# Designing a nanobody against FdxN element excision controlling factor protein

The target is bacterial FdxN element excision controlling factor protein: MEKLAEYRRIIQAVLIPYTEIPYSHGDLICKPIFDESRDSYLLMTLGWDRKTRVHGCLVHLDIINGKIWVQRDETEDGVTHELVAAGVPKQDIVLAFHPIDVRSHTGYAIA

The starting nanobody, numbered sequentially along its chain: EVQLVESGGGLVQPGRSLTLSCAASGFLFEYWWMGWYRQAPGKQRELVAAIGVVTTKYADSVKGRFTISRDNAKNSIYLQMNSLRPEDTALYYCARFFGFVRGRDLDVWGQGTQVTVSS

Folding the sequences together gives this model.
């Protein structure tokens, strides 16, 4: 199995369950926007909480040079831990939402 | 509606083998972590084995004897149990996890299938 194809499957396995679990409040959905040709994978939260428009990126992952870059993760427990549990080595994960000097202390890849 | 249906339990002698099956429906099966739990009388329910897209995980007590597998075309997981011991006697449950880390509380599981190992 090619590593890139495996990482694409793992990313989808980490993200798709969020789209199948209903939110407990509001009129919200979790919309997947997956672009395999550019290797960008997003979960968007969309809808309404009473009269307030909800529209935002819950998770954004990219594959760049054979590594998974976590650009945004607004989940409580973090999709990063699910990536590791699914078999992605920490050295293939970049916590891109951190400045580089912070990344050196996380145990994940810097780049 | 999400459903999980276990089968394949029974009475077997120590040292023998048994294969459990779990048929799933109502969700995008291939993307979810699936697993087997067991509960012996008077004991807490424990994880036996779990399977993701490419990764398997096993309880220490069953490593080398049990093998979990999945068949995405049939929306099913299996537990091959070899070298069965009396301490493997339990009610075995198939389960779906939201994520291995995130959703450790079982969100869906079946009715269970009884495995009894005795001479």
């Amino acid at each position: 199995m090619e590593k890139l194809a495996e990482y694409r499957r793992i990313i989808q396995a980490v993200l798709i369950p969020y789209t199948e679990i209903p939110y407990s409040h509001g009129d919200l959905i979790c919309k997947p926007i997956f672009d395999e040709s550019r290797d960008s994978y997003l979960l968007m939260t969309l809808g309404w909480d009473r009269k307030t428009r909800v529209h935002g990126c819950l998770v954004h992952l990219d594959i760049i040079n054979g590594k998974i870059w976590v650009q945004r993760d607004e989940t409580e427990d973090g999709v990063t831990h699910e990536l590791v549990a699914a078999g992605v080595p920490k050295q293939d994960i970049v916590l891109a939402f951190h400045p580089i000097d912070v990344r050196s202390h996380t145990g994940y890849a810097i780049a | 509606e999400v459903q999980l249906v276990e089968s394949g339990g029974g009475l077997v002698q120590p040292g023998r083998s048994l294969t459990l099956s779990c048929a799933a429906s109502g969700f995008l099966f291939e993307y979810w972590w699936m697993g087997w739990y067991r509960q012996a009388p008077g004991k807490q329910r424990e994880l036996v084995a779990a399977i993701g897209v490419v990764t398997t995980k096993y309880a220490d007590s069953v490593k080398g004897r049990f093998t979990i597998s999945r068949d995405n075309a049939k929306n099913s997981i299996y537990l091959q149990m070899n070298s069965l011991r009396p301490e493997d006697t339990a009610l075995y449950y198939c389960a779906r996890f939201f994520g291995f880390v995130r959703g450790r509380d079982l969100d869906v599981w079946g009715q269970g299938t009884q495995v009894t190992v005795s001479s």

Every structure and outcome here is computed, not measured in an experiment.

1. Problem: Should I prioritize the binder substitutions Y31→F and T55→L? Solution: No, predicted binding falls sharply. In the parent, CDR1's Y31 rests against target Q12, A13 and I16, while CDR2's T55 hydrogen-bonds to the target's A86 backbone. Both hydroxyls disappear, but the variant cannot be placed reliably, leaving the cause unclear.

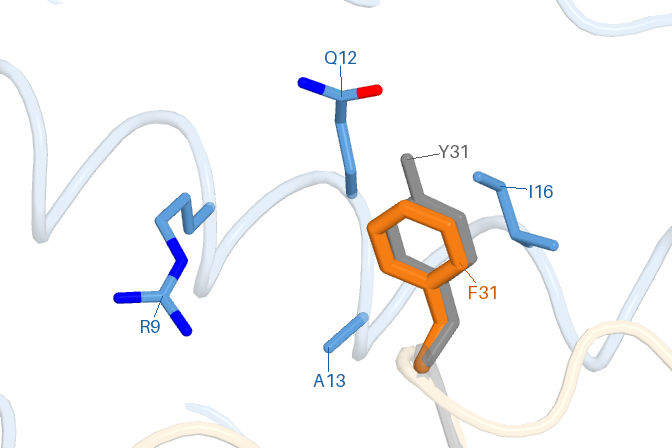
Y31→F overlaid on the parent's pose, old side chain gray and new orange, with target R9, Q12, A13 and I16 in blue. Dashes in these pictures mark polar contacts in a single prediction; the text counts only contacts that most of the models share.

2. Problem: Is the Y31→H, F98→L variant stronger or weaker than the parent? Solution: Much weaker in the prediction, with no dependable binding arrangement. CDR3's F98 normally lies against target P17, Y18 and I21, so shrinking it while making position 31 more polar may weaken both hydrophobic patches.

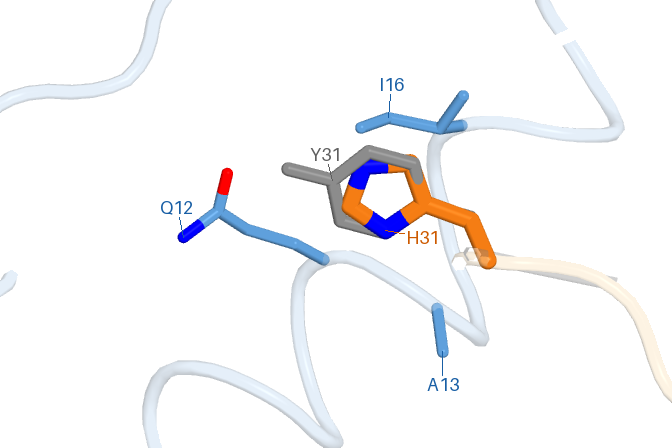
Y31→H overlaid on the parent's pose, beside target Q12, A13 and I16.

3. Problem: After V53→I and G103→R, does binding go down? Solution: No, predicted binding rises greatly, and this variant becomes the parent. In CDR2, the larger isoleucine keeps target R9 and also reaches I10 and A13. In CDR3, arginine replaces an unengaged glycine, forming a salt bridge with target E76 and touching D77. Either substitution could drive the gain.

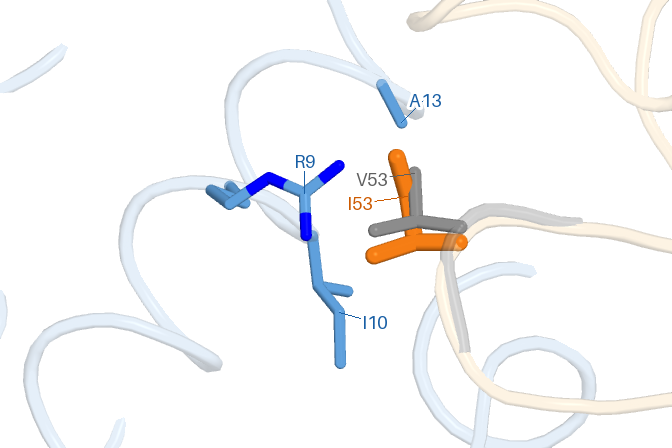
V53→I beside target R9, I10 and A13.

4. Problem: Would dropping G99→K with L106→Y mean missing a better binder? Solution: No, modelled binding declines steeply. In CDR3, K99 pairs with target D77, and Y106 adds a hydrogen bond to the target's P22 backbone. However, binder W33 loses its hydrogen bond to target E82, and binder R102 its bond to the target's V14 backbone. The new contacts apparently cannot compensate.

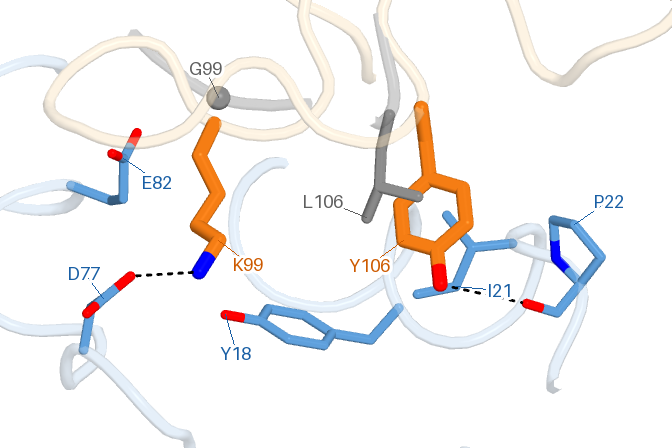
L106→Y and G99→K with target Y18, I21, P22, D77 and E82.

5. Problem: Does F98→L with V101→N sacrifice binding strength? Solution: Yes, a great deal of predicted strength. Leucine keeps phenylalanine's partners, but N101 only grazes target H81, E82 and A85, where valine sits snugly, and loses the backbone hydrogen bond to target E82. A polar amide may suit this spot poorly.

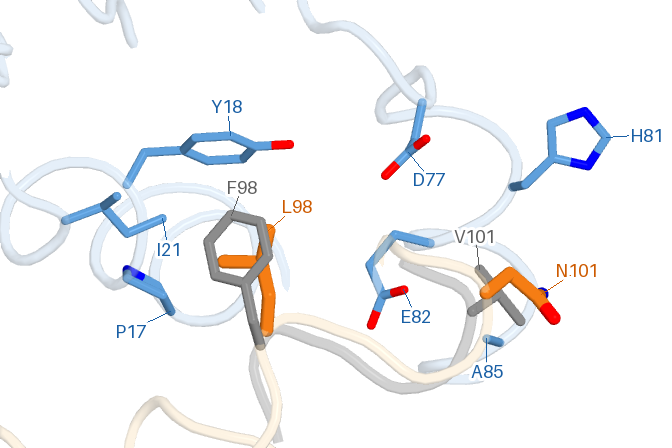
F98→L and V101→N with target P17, Y18, I21, H81, E82 and A85.

6. Problem: Could you tell me whether E30→D with G99→Y improves affinity? Solution: No, predicted affinity drops. CDR1's E30 forms a salt bridge with target R9, which the shorter aspartate seems unable to reach. Y99 gains contacts with target E82 and A85, but binder V101 stops nestling against target H81 and E82.

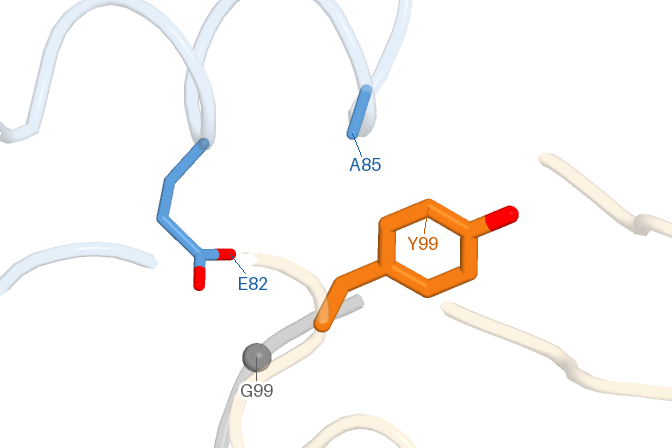
G99→Y beside target E82 and A85.

7. Problem: Does W32→Y with T55→V deserve priority? Solution: No, computed binding falls heavily. The parent's W32, in CDR1, covers target P17 and hydrogen-bonds to E20. Tyrosine may not reproduce that geometry, and valine lacks threonine's hydroxyl, but without a trustworthy complex neither explanation can be checked.

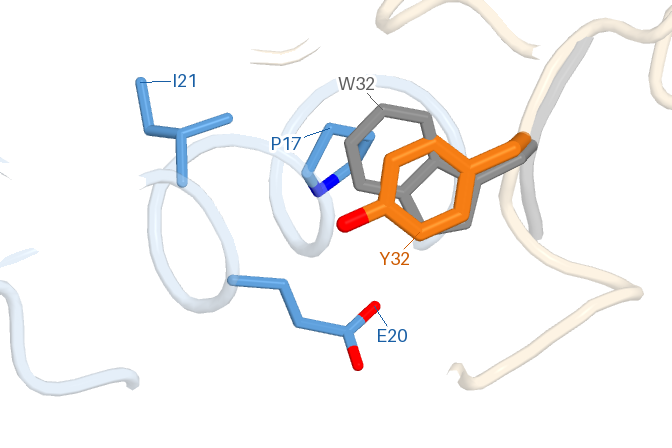
W32→Y overlaid on the parent's pose, near target P17, E20 and I21.

8. Problem: Do Y31→M and V101→H make a stronger or weaker binder? Solution: A far weaker one, as modelled, with no settled position on the target. Methionine removes the ring lying against target Q12, A13 and I16, while histidine may be too bulky or polar for valine's place beside target H81 and E82.

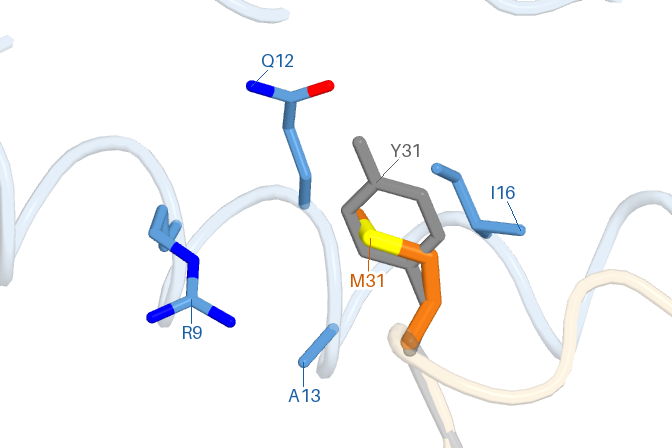
Y31→M overlaid on the parent's pose, near target R9, Q12, A13 and I16.

9. Problem: Does binding go down after L28→Q and F98→P? Solution: Yes, predicted binding goes far down. In CDR1, Q28 still meets target I16 and E20, but P98 loses target Y18. Binder W33 and R102 also lose their bonds to target E82 and V14, perhaps because proline reshapes CDR3.

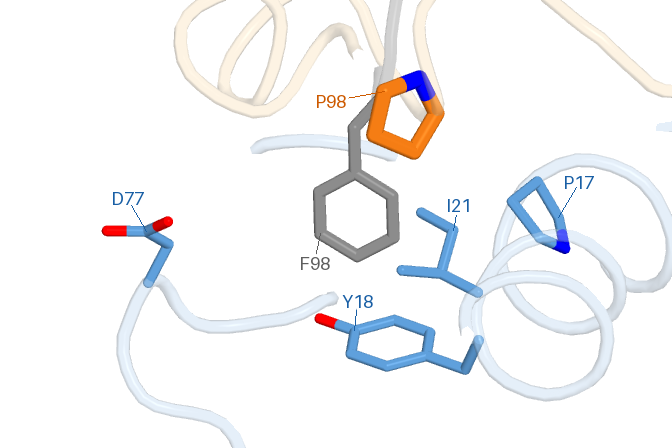
F98→P beside target P17, Y18, I21 and D77.

10. Problem: If I skip Y31→A with R102→N, do I miss a better binder? Solution: No, expected binding is much poorer, and the variant's placement is uncertain. The parent's R102, in CDR3, forms a salt bridge with target E82 and hydrogen-bonds to target Y18 and the V14 backbone. Asparagine lacks that reach and charge, while alanine strips away position 31's ring.

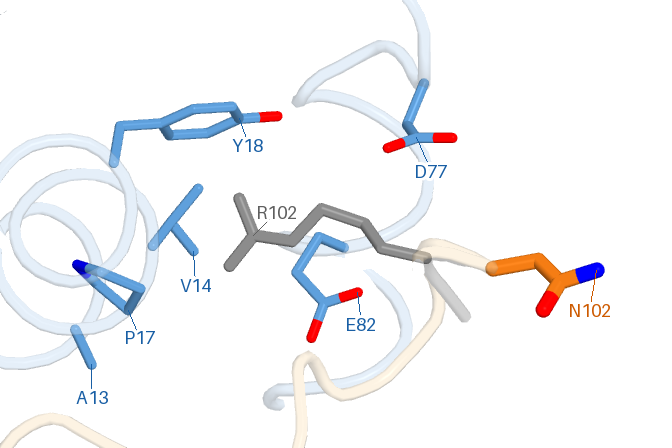
R102→N overlaid on the parent's pose, among target V14, Y18, D77 and E82.

11. Problem: Do V101→Q and R102→T cost binding strength? Solution: Yes, the predicted cost is large. Glutamine preserves valine's contacts, but T102 gives up the salt bridge to target E82 and the bonds to target V14 and Y18. Arginine's loss is the likelier cause, though it is not tested alone.

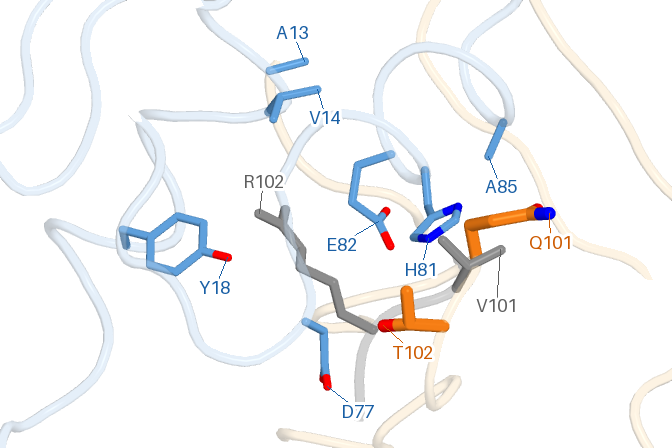
R102→T and V101→Q with target V14, Y18, D77, H81, E82 and A85.

12. Problem: Does I53→M with R103→N improve affinity? Solution: No, computed affinity drops substantially. Methionine keeps target R9 and A13 but misses I10, and neutral N103 lets go of target E76 and D77. That acidic loop plausibly prefers a long, positive side chain.

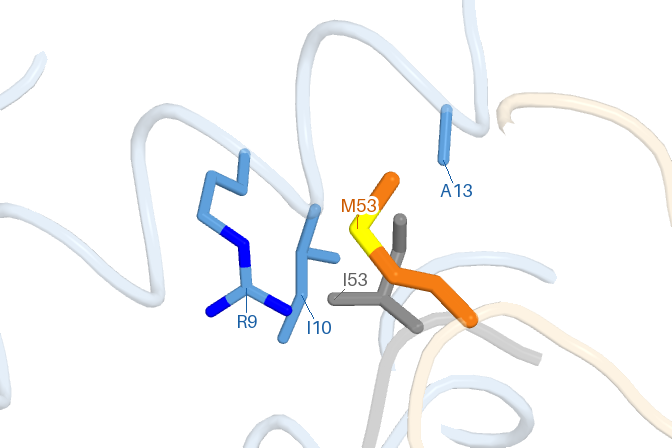
I53→M beside target R9, I10 and A13.

13. Problem: Should I prioritize T55→V with F97→M? Solution: Yes, predicted binding rises, and both substitutions join the parent. V55 trades a hydrogen bond to the target's A86 backbone for nonpolar contact with that alanine. CDR3 position 97 has no lasting target contact before or after, so any effect there is presumably indirect. Valine at 55 is evidently acceptable here, casting suspicion on W32→Y in variant 7.

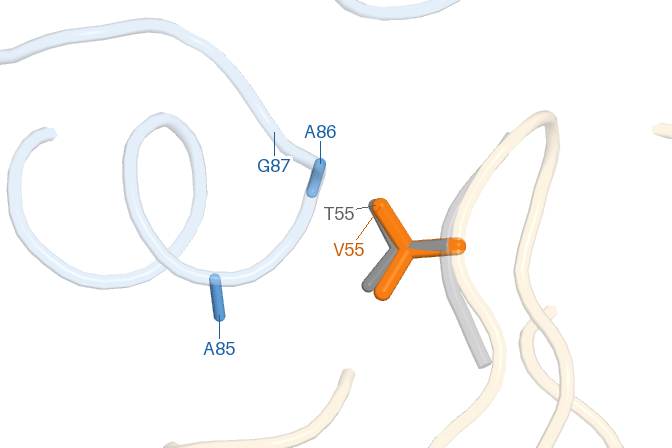
T55→V beside target A85, A86 and G87.

14. Problem: Is the Y31→W, F100→R variant stronger or weaker than this parent? Solution: Weaker, by prediction. Tryptophan keeps tyrosine's partners and adds target R9. In CDR3, R100 retains the backbone hydrogen bond to target E82 and the contact with A85. These contacts do not explain the decline.

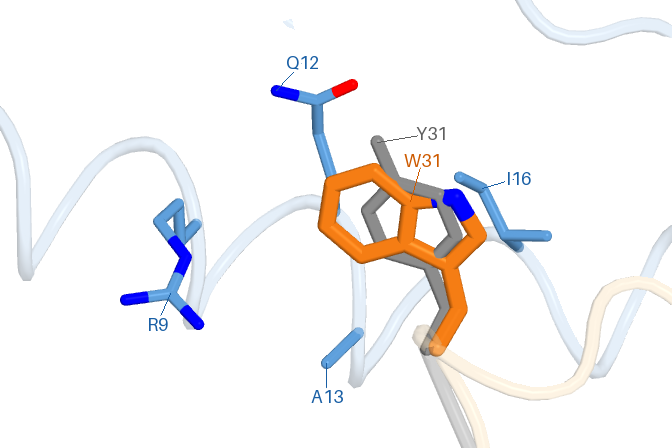
Y31→W beside target R9, Q12, A13 and I16.

15. Problem: After I53→L and G99→A, is binding lower? Solution: Yes, modelled binding is far lower. Leucine exchanges target A13 for I10, while alanine presses on target E82, which glycine only brushes. Binder W33 and R102 again lose bonds to target E82 and V14, suggesting that even a methyl at 99 may disturb this network.

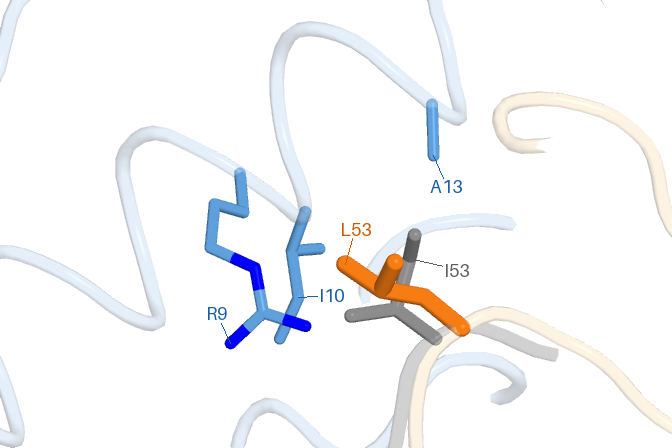
I53→L beside target R9, I10 and A13.

16. Problem: Would leaving out Y31→F with I53→V mean missing a better binder? Solution: No, predicted binding is about the same, so the parent stays. F31 keeps target Q12, A13 and I16, suggesting that tyrosine's hydroxyl is dispensable. V53 loses target A13, while binder V54 picks up target I10. Tolerance of this reversal hints that G103→R matters more in variant 3.

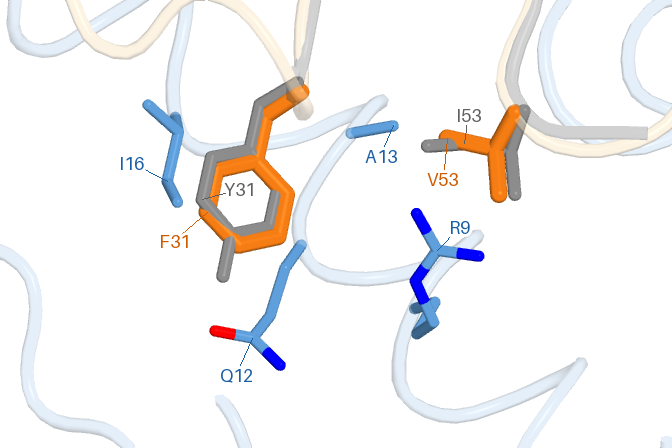
Y31→F and I53→V with target R9, Q12, A13 and I16.

17. Problem: Does Y31→W with R103→G sacrifice strength? Solution: Yes, predicted strength plunges, and no convincing complex emerges. Glycine cannot supply the salt bridge to target E76. Variant 14 carries the same tryptophan with a milder decline, which again suggests that binder R103 matters.

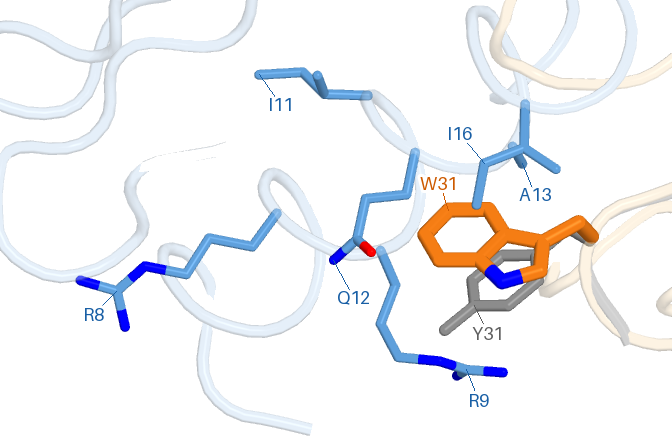
Y31→W overlaid on the parent's pose, near target R8, R9, I11, Q12, A13 and I16.

18. Problem: Can F27→R with V101→L improve affinity? Solution: No, expected affinity is far lower. CDR1's F27 only skims target E20, whereas binder V101 fits against target H81, E82 and A85. Arginine might unsettle CDR1, or leucine might crowd the target helix, but the modelled arrangement is too uncertain to say.

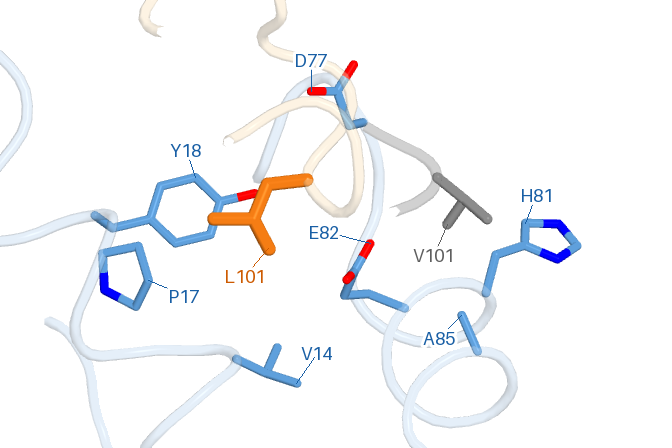
V101→L overlaid on the parent's pose, near target Y18, D77, H81, E82 and A85.

19. Problem: Is L28→M with G99→D worth prioritizing? Solution: No, predicted binding falls sharply. Methionine preserves leucine's contacts with target I16 and E20, but aspartate puts a negative charge beside target E82. Repulsion or crowding could explain why binder W33 loses target E82 and binder R102 loses contacts with target V14 and Y18.

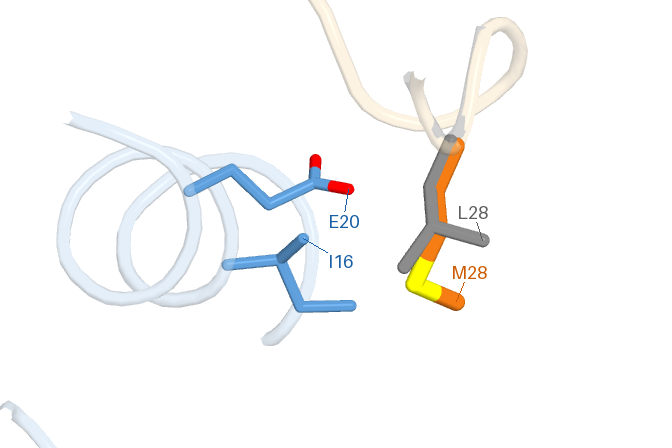
L28→M beside target I16 and E20.

The best design is variant 13, carrying V53→I, T55→V, F97→M and G103→R. It has a confidently modelled interface and is predicted to bind far better than the start.

Its sequence: EVQLVESGGGLVQPGRSLTLSCAASGFLFEYWWMGWYRQAPGKQRELVAAIGIVVTKYADSVKGRFTISRDNAKNSIYLQMNSLRPEDTALYYCARMFGFVRRRDLDVWGQGTQVTVSS

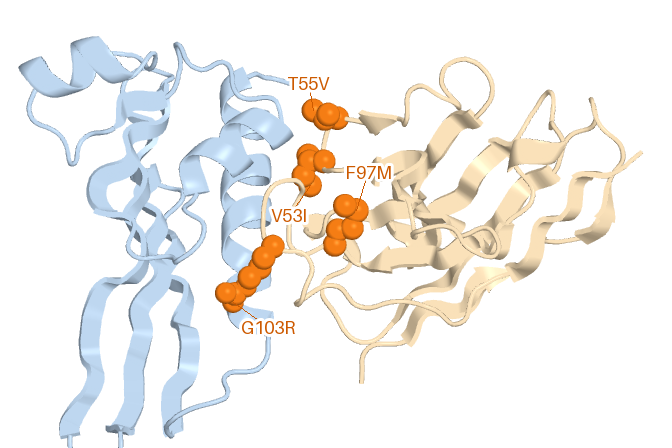
The final complex, target pale blue and binder pale orange, with side chains that differ from the start as orange spheres.

What does this target want? The predictions favor a CDR3 that answers its acidic residues with arginines: R102 against target E82, and R103 against target E76. They also favor compact, nonpolar V101 beside target H81 and A85, with the backbones of binder positions 100 and 101 bonding to target E82.

Along the target stretch from R9 to I21, the predictions favor hydrophobic and aromatic binder residues: L28, tyrosine or phenylalanine at 31, W32, isoleucine or valine at 53, and F98. Valine at binder position 55 suits target A86.

They disfavor variants that remove either arginine, shrink those aromatic residues, enlarge position 31, or put a polar or bulkier residue at 101. Glycine looks safest at 99, since every variant replacing it loses the bond from binder W33 to target E82. Because substitutions always come in pairs, each of these single-position preferences remains an inference.